The target was an HTH ArsR-type domain-containing protein from Candidatus Bipolaricaulota. Its binding site was a largely helical surface, with many nonpolar side chains and some exposed backbone.

Target sequence: MTVEMDRASGYTSVVERGVMELAKACSALGNAERVRIISYLLARRGSHCGQIAGALGMSSSAFSYHLRLLEEAGLVKRNRNGRLHCLSLTPALEDLLSVGVRRTLAKEGTRWTRKSNAR

The starting design was a 63-residue minibinder built around two helices: MTKEERLEELKQRADIYFALYMKAMSEIAESGDTDPIEALIPLFKIIGEPLREMEKLIKEIEQ

Predicted structure:
């Protein structure tokens, strides 16, 4: 019985892990503000948290909330470089979005990387 | 309908939605004129519901 559950659990665990990761990713990307964060990062890799929050017109608390959801979904990773926290996109995001869509979102993201969204 | 039959049905629906999602993504990339953020939001929501249902069923089977 335990051996059968281990094999079924192993197979189910692989399927469940894939479904769970996709469900988290879809949940994280079902919000326009979070997709804008992704678009910004596609346009300018390695940006700091303050840059993104300011460019998108988000309060610090709103940005932190959205960033946490993106991190929990495995779509964004925080890298500490001295005193600054740089954000990067993960392979999971690149697997979820086609190259063409990533390019289109990067183009959209340039609206914010030049601080054109300040007003 | 058994849990296994329902899971297979949900998986088949998710596969269909994912195929439509990939096609829609290609069309968004080719358009250039479409608002890509507004186009993507409904797709993620449509795919997410069957995935969450499958997640619940998988957890029930494992318990």
């Amino acid at each position: 019985m335990t051996v059968e559950m281990d094999r079924a659990s192993g197979y189910t665990s692989v399927v469940e892990r894939g479904v769970m990761e996709l469900a988290k990713a879809c949940s994280a990307l079902g919000n326009a503000e979070r997709v804008r964060i992704i678009s910004y990062l596609l346009a300018r890799r390695g940006s700091h948290c303050g840059q993104i929050a300011g460019a998108l017109g988000m309060s610090s608390s709103a940005f932190s909330y959205h960033l946490r959801l993106l991190e929990e979904a495995g779509l964004v990773k925080r890298n500490r470089n001295g005193r600054l926290h740089c954000l990067s996109l993960t392979p999971a995001l690149e697997d979820l979005l086609s190259v063409g869509v990533r390019r289109t979102l990067a183009k959209e993201g340039t609206r914010w990387t030049r601080k054109s969204n300040a007003r | 309908m058994t849990k296994e039959e329902r899971l297979e049905e949900l998986k088949q629906r998710a596969d269909i939605y994912f195929a439509l999602y990939m096609k829609a993504m290609s069309e968004i990339a080719e358009s250039g004129d479409t608002d890509p953020i507004e186009a993507l939001i409904p797709l993620f929501k449509i795919i997410g519901e069957p995935l969450r249902e499958m997640e619940k069923l998988i957890k029930e089977i494992e318990q």

All structures and outcomes here came from computational prediction and may not reflect real binding. Each variant was made from the template, the best design so far, and compared with it. Only replacements that improved on it were carried forward.

The first variant, I28L, changed a residue in the binder's first helix that had no steady target contact. The model predicted impaired binding. Leucine made no steady contact either, while binder Met25 lost target Leu97 and binder Ala29 lost target Val101, suggesting an indirect effect on nearby packing.

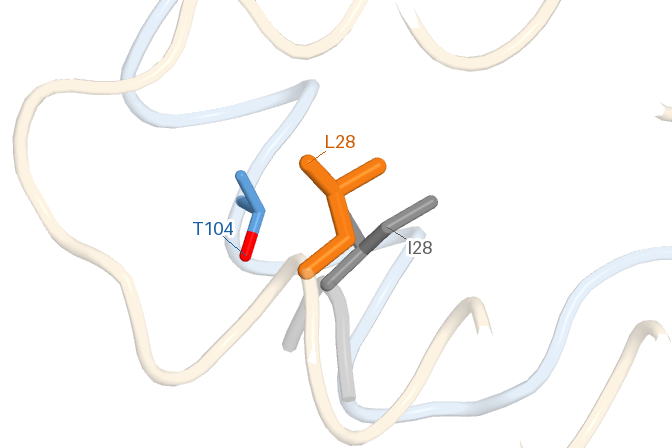
I28L near target Thr104, with the old side chain in gray, the new one in orange and target residues in blue. The close-ups each come from a single predicted structure, whose polar contacts are dashed; only those that persist from model to model count as bonds in the text.

D33T replaced an aspartate in the binder's loop, also without a steady contact. Predicted binding strength was higher, and this became the template. Threonine made no steady contact, so the cause was unclear, though binder Phe18 gained target Leu96 and binder Glu62 no longer sat near the like-charged target Glu16.

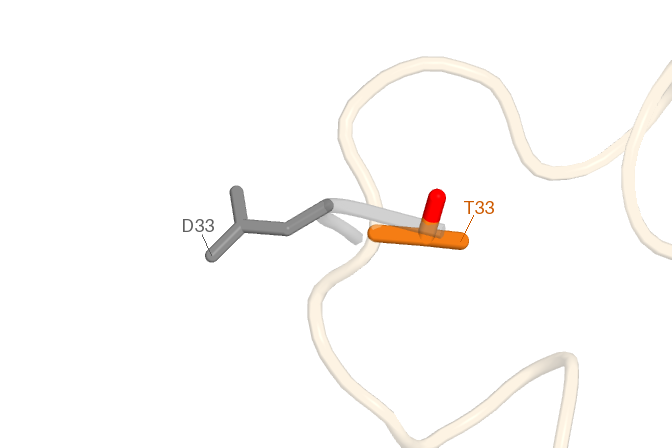
D33T, with the old binder laid onto the new pose and no target residue close enough to draw.

I37Y+G48M changed two positions in the second helix. Ile37 had packed against target Ala32, Val35, Arg36, Glu108 and Trp112, while Gly48 grazed target Cys26. Introducing the pair sharply lowered predicted affinity, and the model could not place the binder reliably. Either larger side chain may have crowded the interface.

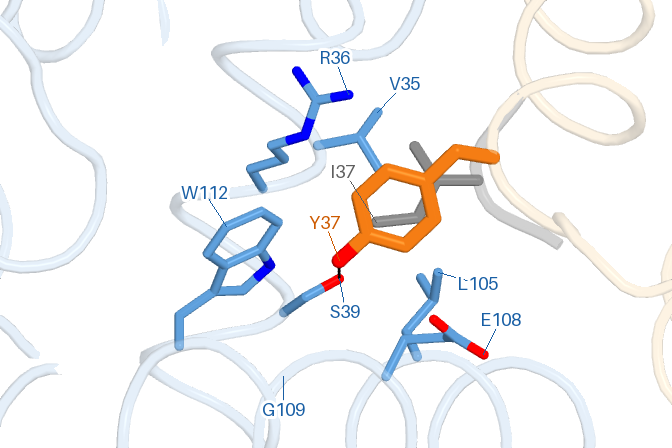
I37Y with target Val35, Arg36, Leu105, Glu108 and Trp112.

I37V+K59F shortened the same isoleucine and replaced a lysine that brushed target Met20. The modelled complex was less stable. Valine kept target Ala32, Val35 and Arg36 but lost Glu108 and Trp112, perhaps for lack of reach. Binder Phe59 found no steady partner.

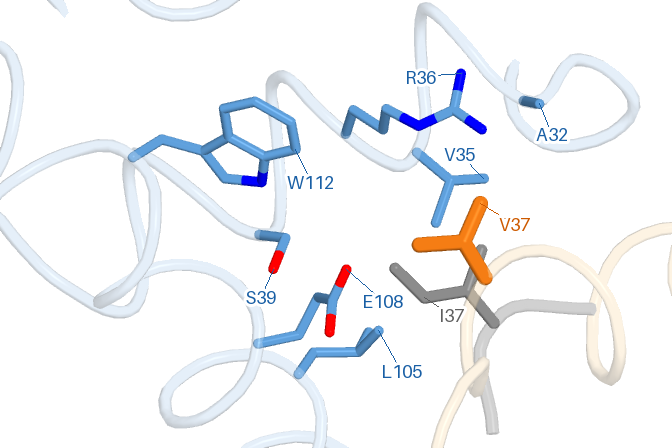
I37V with target Ala32, Val35, Arg36, Glu108 and Trp112.

In F18L+M22G, the old phenylalanine had touched target Val14, Leu22 and Leu96, and the methionine target Leu96 and Ser98. Our calculations indicated that the pair disfavored complex formation. Leucine kept only target Leu22, glycine had no steady contact, and the binder shifted. Removing so much nonpolar surface probably loosened the first helix's hold.

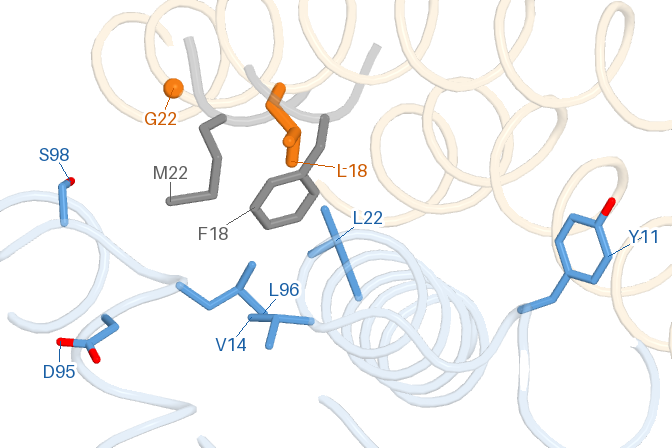
F18L+M22G with target Val14, Leu22, Leu96 and Ser98.

I41H+L51V replaced an isoleucine lying against target Gly30, Asn31, Ala32 and Val35, and a leucine against target Val19 and Leu22. The model pointed to impaired binding. Histidine lost target Val35, and valine traded target Val19 for Ala23. A polar ring may have suited the Val35 patch poorly, though either replacement could have been responsible.

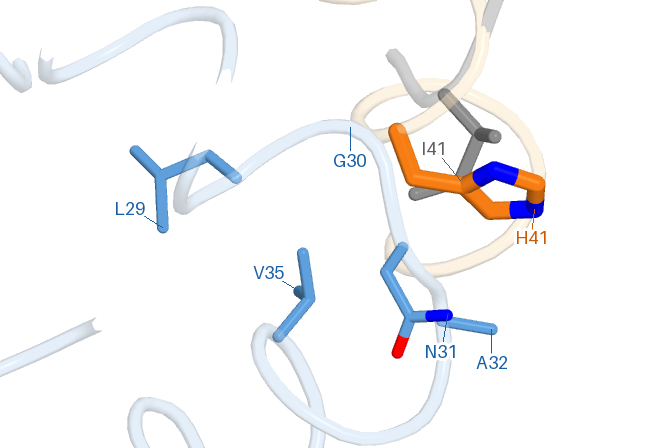
I41H with target Gly30, Asn31, Ala32 and Val35.

I41E+R52L put a charge at that same position and replaced an arginine resting on target Ala23. Predicted binding strength fell below the template's. Leucine kept the alanine contact, but glutamate, like histidine, lost target Val35. Both results were consistent with a preference for a nonpolar residue at binder position 41.

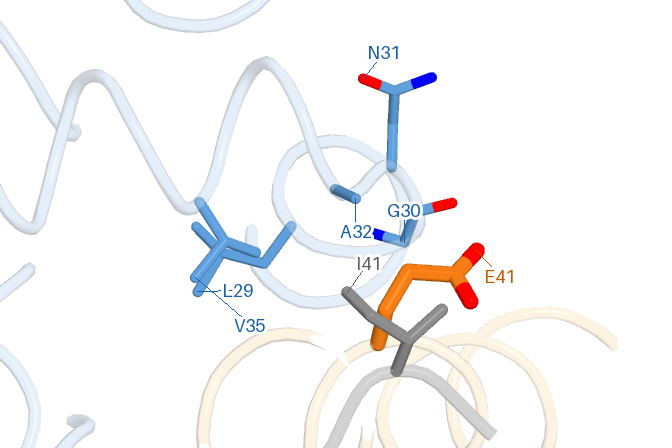
I41E with target Gly30, Asn31, Ala32 and Val35.

E38P+K45L replaced a glutamate that formed a salt bridge with target Arg36 and a lysine that lay over target Gly30. These replacements lowered the expected affinity. Leucine still covered the glycine, but proline had no steady contact. Losing the charge pair was a plausible cost, as was placing proline in a helix.

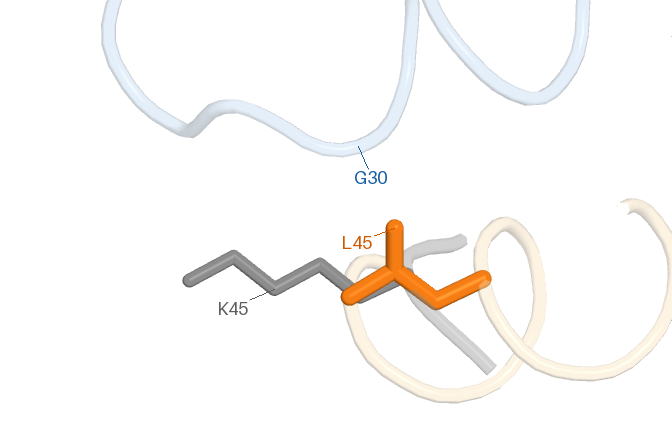
K45L with target Gly30.

F44T changed a binder residue that packed against target Leu29, Val35 and Leu97. The complex was predicted to be far less stable, and no reliable binding position emerged. Small, polar threonine probably could not fill this hydrophobic patch.

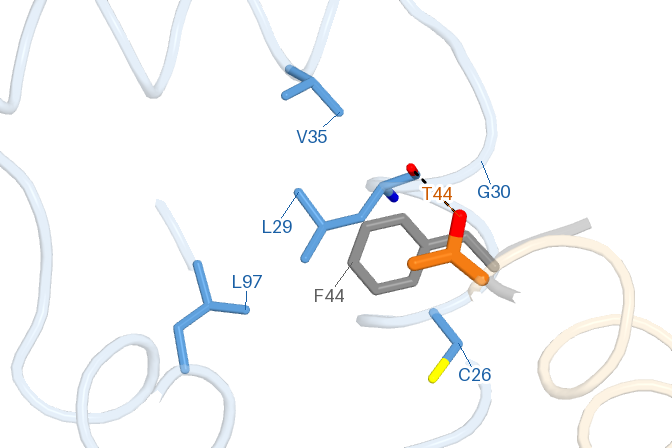
F44T with target Cys26, Leu29, Val35 and Leu97.

I37L+E55D altered the isoleucine between target Val35 and Trp112 and shortened a glutamate resting on target Met20. In our calculations, this strongly disfavored complex formation, leaving the binder's placement uncertain. Leucine branches differently from isoleucine, and aspartate has less reach and helical propensity than glutamate, so either could have mattered.

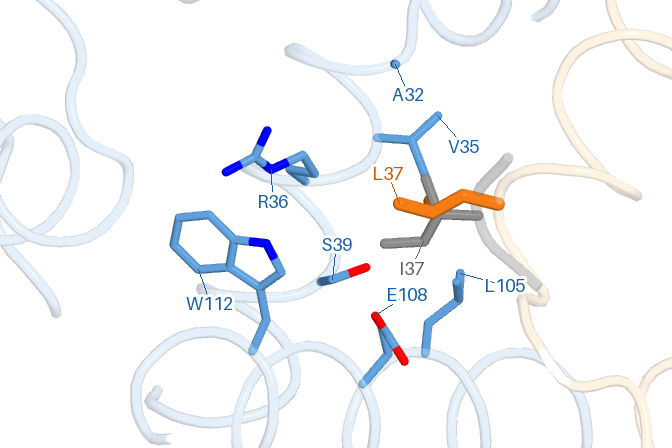
I37L with target Ala32, Val35, Arg36, Glu108 and Trp112.

M25Q+F44L replaced a methionine touching target Leu97 and Val101, along with the phenylalanine on target Leu29, Val35 and Leu97. The model predicted improved binding, and both replacements entered the template. The binder shifted, and its Gln25 hydrogen-bonded to the backbone of target Leu96 and Ser98, and to the serine side chain. Binder Leu44 packed on target Leu29 and Leu96. The pair probably satisfied exposed polar groups while keeping the hydrophobic patch covered.

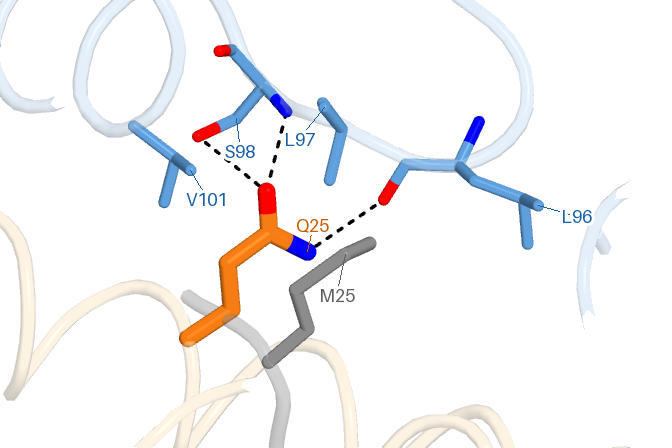
M25Q with target Leu96, Leu97, Ser98 and Val101.

I47M+E53Q changed an isoleucine on target Cys26 and a glutamate with no steady contact. Computed binding strength rose, making this the new template. Methionine kept the cysteine contact, glutamine stayed free, and binder Phe18 gained target Val14. Flexible methionine may have fitted better, but the contacts offered little explanation.

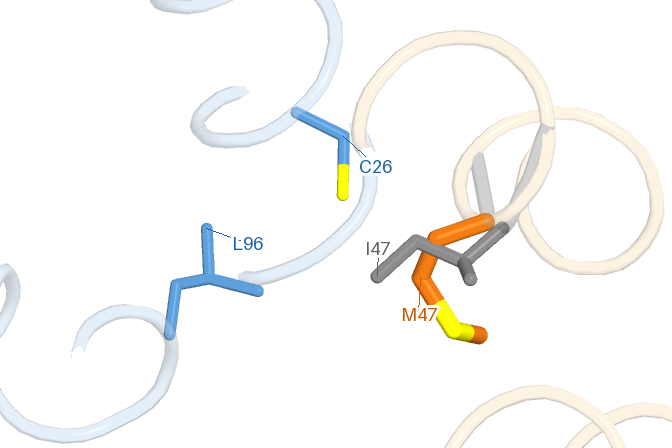
I47M with target Cys26 and Leu96.

Y21F removed the hydroxyl from a binder tyrosine that packed on target Leu96 and hydrogen-bonded to its backbone. Predicted affinity dropped steeply. Phenylalanine only skimmed that leucine, binder Gln25 lost its bond to the side chain of target Ser98, and contacts along the first helix rearranged. The hydroxyl may have helped position the helix in this particular sequence.

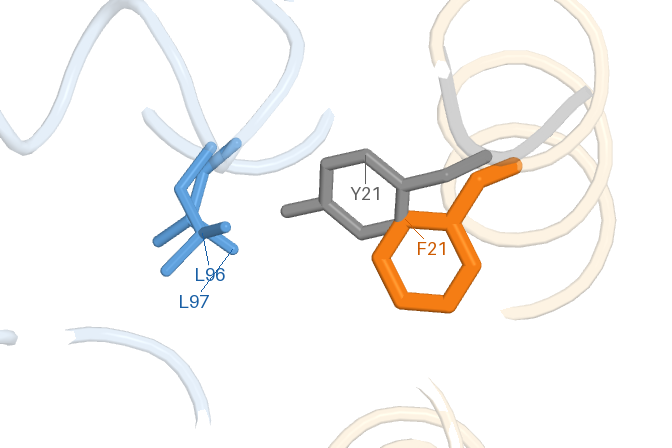
Y21F with target Leu96 and Leu97.

D15A+Y21H replaced that tyrosine and an aspartate that hydrogen-bonded to target Ser13 and the backbone of Val14. The modelled complex became less stable. Histidine preserved the bond to target Leu96 but not the packing, and alanine had no steady contact. Losing either the aspartate's bonds or the ring's packing could have accounted for the decline.

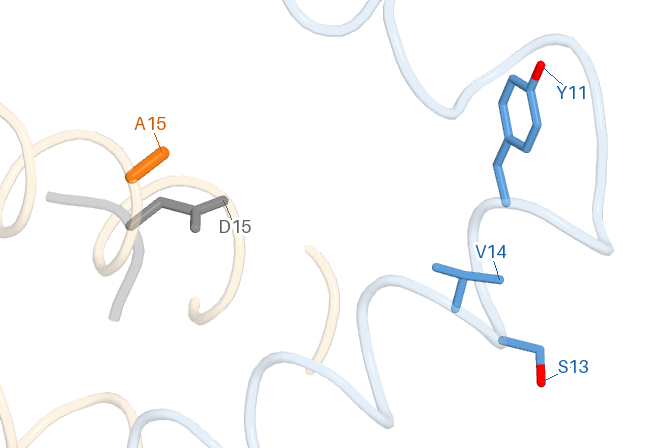
D15A with target Tyr11, Ser13 and Val14.

I37R+K45P replaced the isoleucine against target Ala32, Val35, Arg36 and Trp112, and the lysine over target Gly30. The calculations weighed heavily against complex formation and gave no dependable arrangement. Arginine would have brought positive charge near target Arg36, while proline could have disrupted the binder's second helix.

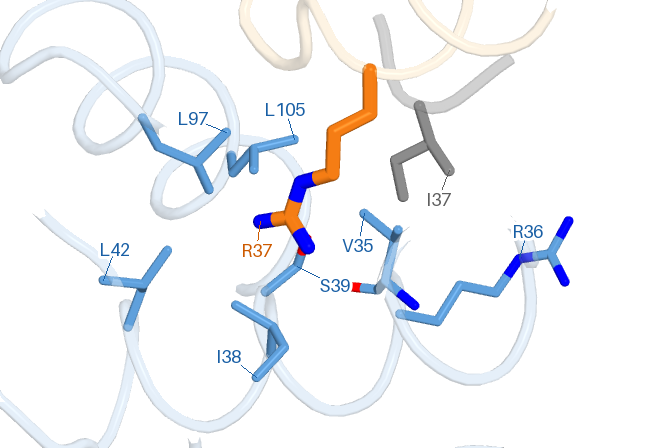
I37R laid onto the template's pose, with target Val35, Arg36, Ser39 and Leu105.

E9A+Y21F combined the replacement of a glutamate lacking steady contacts with that of the tyrosine bonded to target Leu96. The model indicated improved binding, and the pair joined the template. Binder Phe21 now packed on target Leu96 without a hydrogen bond, and binder Leu40 gained target Val101. Since Y21F alone had fared much worse on the same template, E9A made the difference, although alanine had no steady contact. It may have stabilized the helix, but the contacts did not explain the reversal.

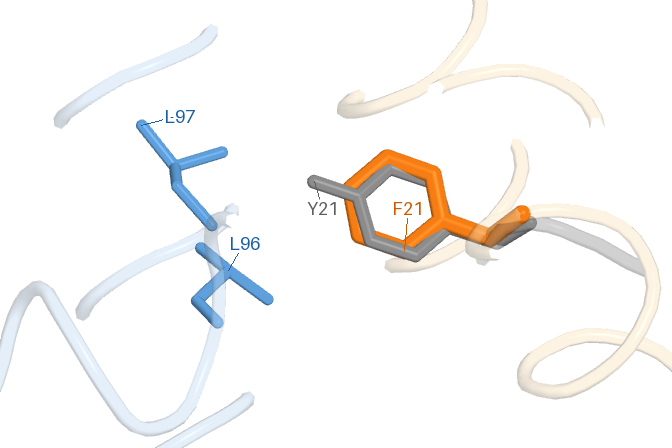
Y21F with target Leu96 and Leu97.

M22K+L44G replaced a methionine now resting on target Ala8 and Ser9, and the leucine on target Cys26, Leu29 and Leu96. Predicted binding strength was far lower. Lysine hydrogen-bonded to the backbone of target Asp95, but glycine made only glancing contacts. As with threonine at binder position 44, the hydrophobic patch was probably left underfilled.

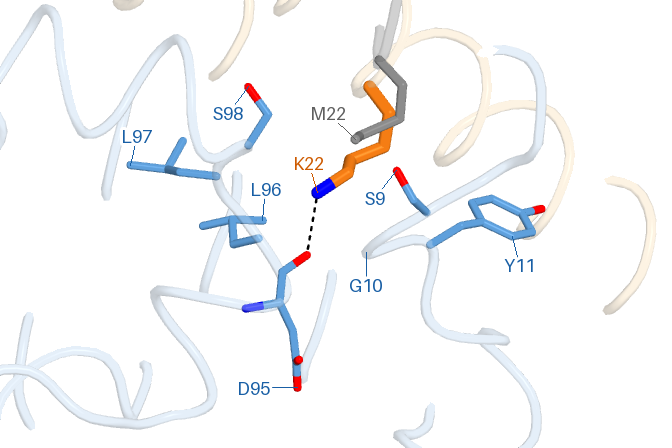
M22K with target Ser9, Asp95, Leu96 and Ser98.

D15N+R52P changed the aspartate that touched target Ser13 and bonded to the Val14 backbone, and an arginine in slight contact with target Ala23. Together they greatly lowered the expected affinity. The binder shifted, asparagine merely brushed target Val19, and proline had no steady contact. Binder Leu40 and Leu44 lost target Leu97 and Leu96, respectively. A lost backbone bond, a proline-distorted helix or both may have displaced the binder.

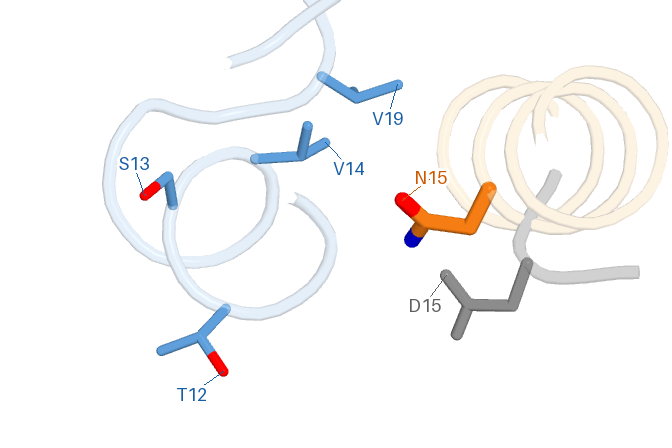
D15N with target Ser13, Val14 and Val19.

E38R+L40E replaced the glutamate paired with target Arg36 and a leucine packed on target Leu97 and Val101. The computed complex was much less stable, with no trustworthy placement of the binder. The likely problems were repulsion between arginines and a carboxylate forced against nonpolar side chains.

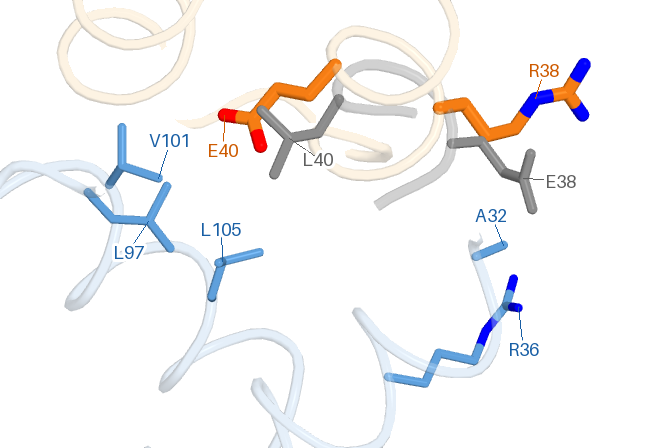
E38R+L40E with target Arg36, Leu97, Val101 and Leu105.

The best design overall carried E9A+Y21F+M25Q+D33T+F44L+I47M+E53Q. It was predicted to bind far better than the starting design, with a confidently modelled interface.

Final sequence: MTKEERLEALKQRADIYFALFMKAQSEIAESGTTDPIEALIPLLKIMGEPLRQMEKLIKEIEQ

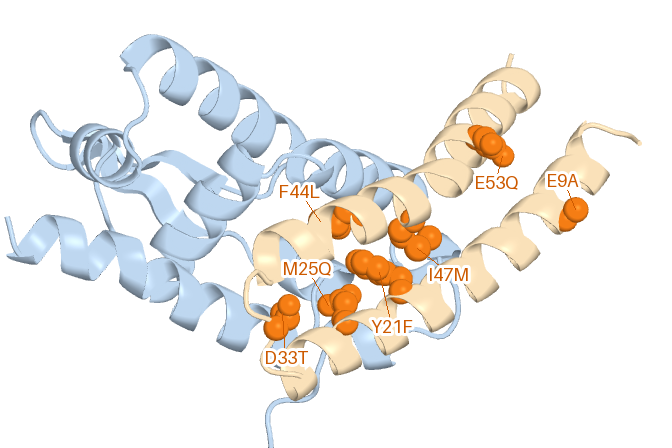
The final complex, with the target in pale blue, the binder in pale orange and side chains that differ from the start as orange spheres.

For this target, the predictions favored a nonpolar face on the binder's second helix. That meant isoleucine at position 37 against target Val35 and Trp112, leucine at 40 on target Leu97 and Val101, isoleucine at 41 reaching target Val35, and a sizeable hydrophobic residue at 44 over target Leu29. Binder Met47 and Leu51 extended this face to target Cys26 and Leu22. On the first helix, the favored design had Phe18 and Met22 packing against the target's N-terminal region and an aromatic ring at 21 on target Leu96, with phenylalanine succeeding there only alongside E9A.

The favored polar partners were binder Asp15 for the target's Val14 backbone, Gln25 for its backbone at Leu96 and Ser98, and Glu38 for its Arg36. The predictions argued against small or polar residues on the nonpolar face, prolines in the second helix and added positive charge near target Arg36. Most of those lessons came from paired replacements, so individual contributions remained uncertain.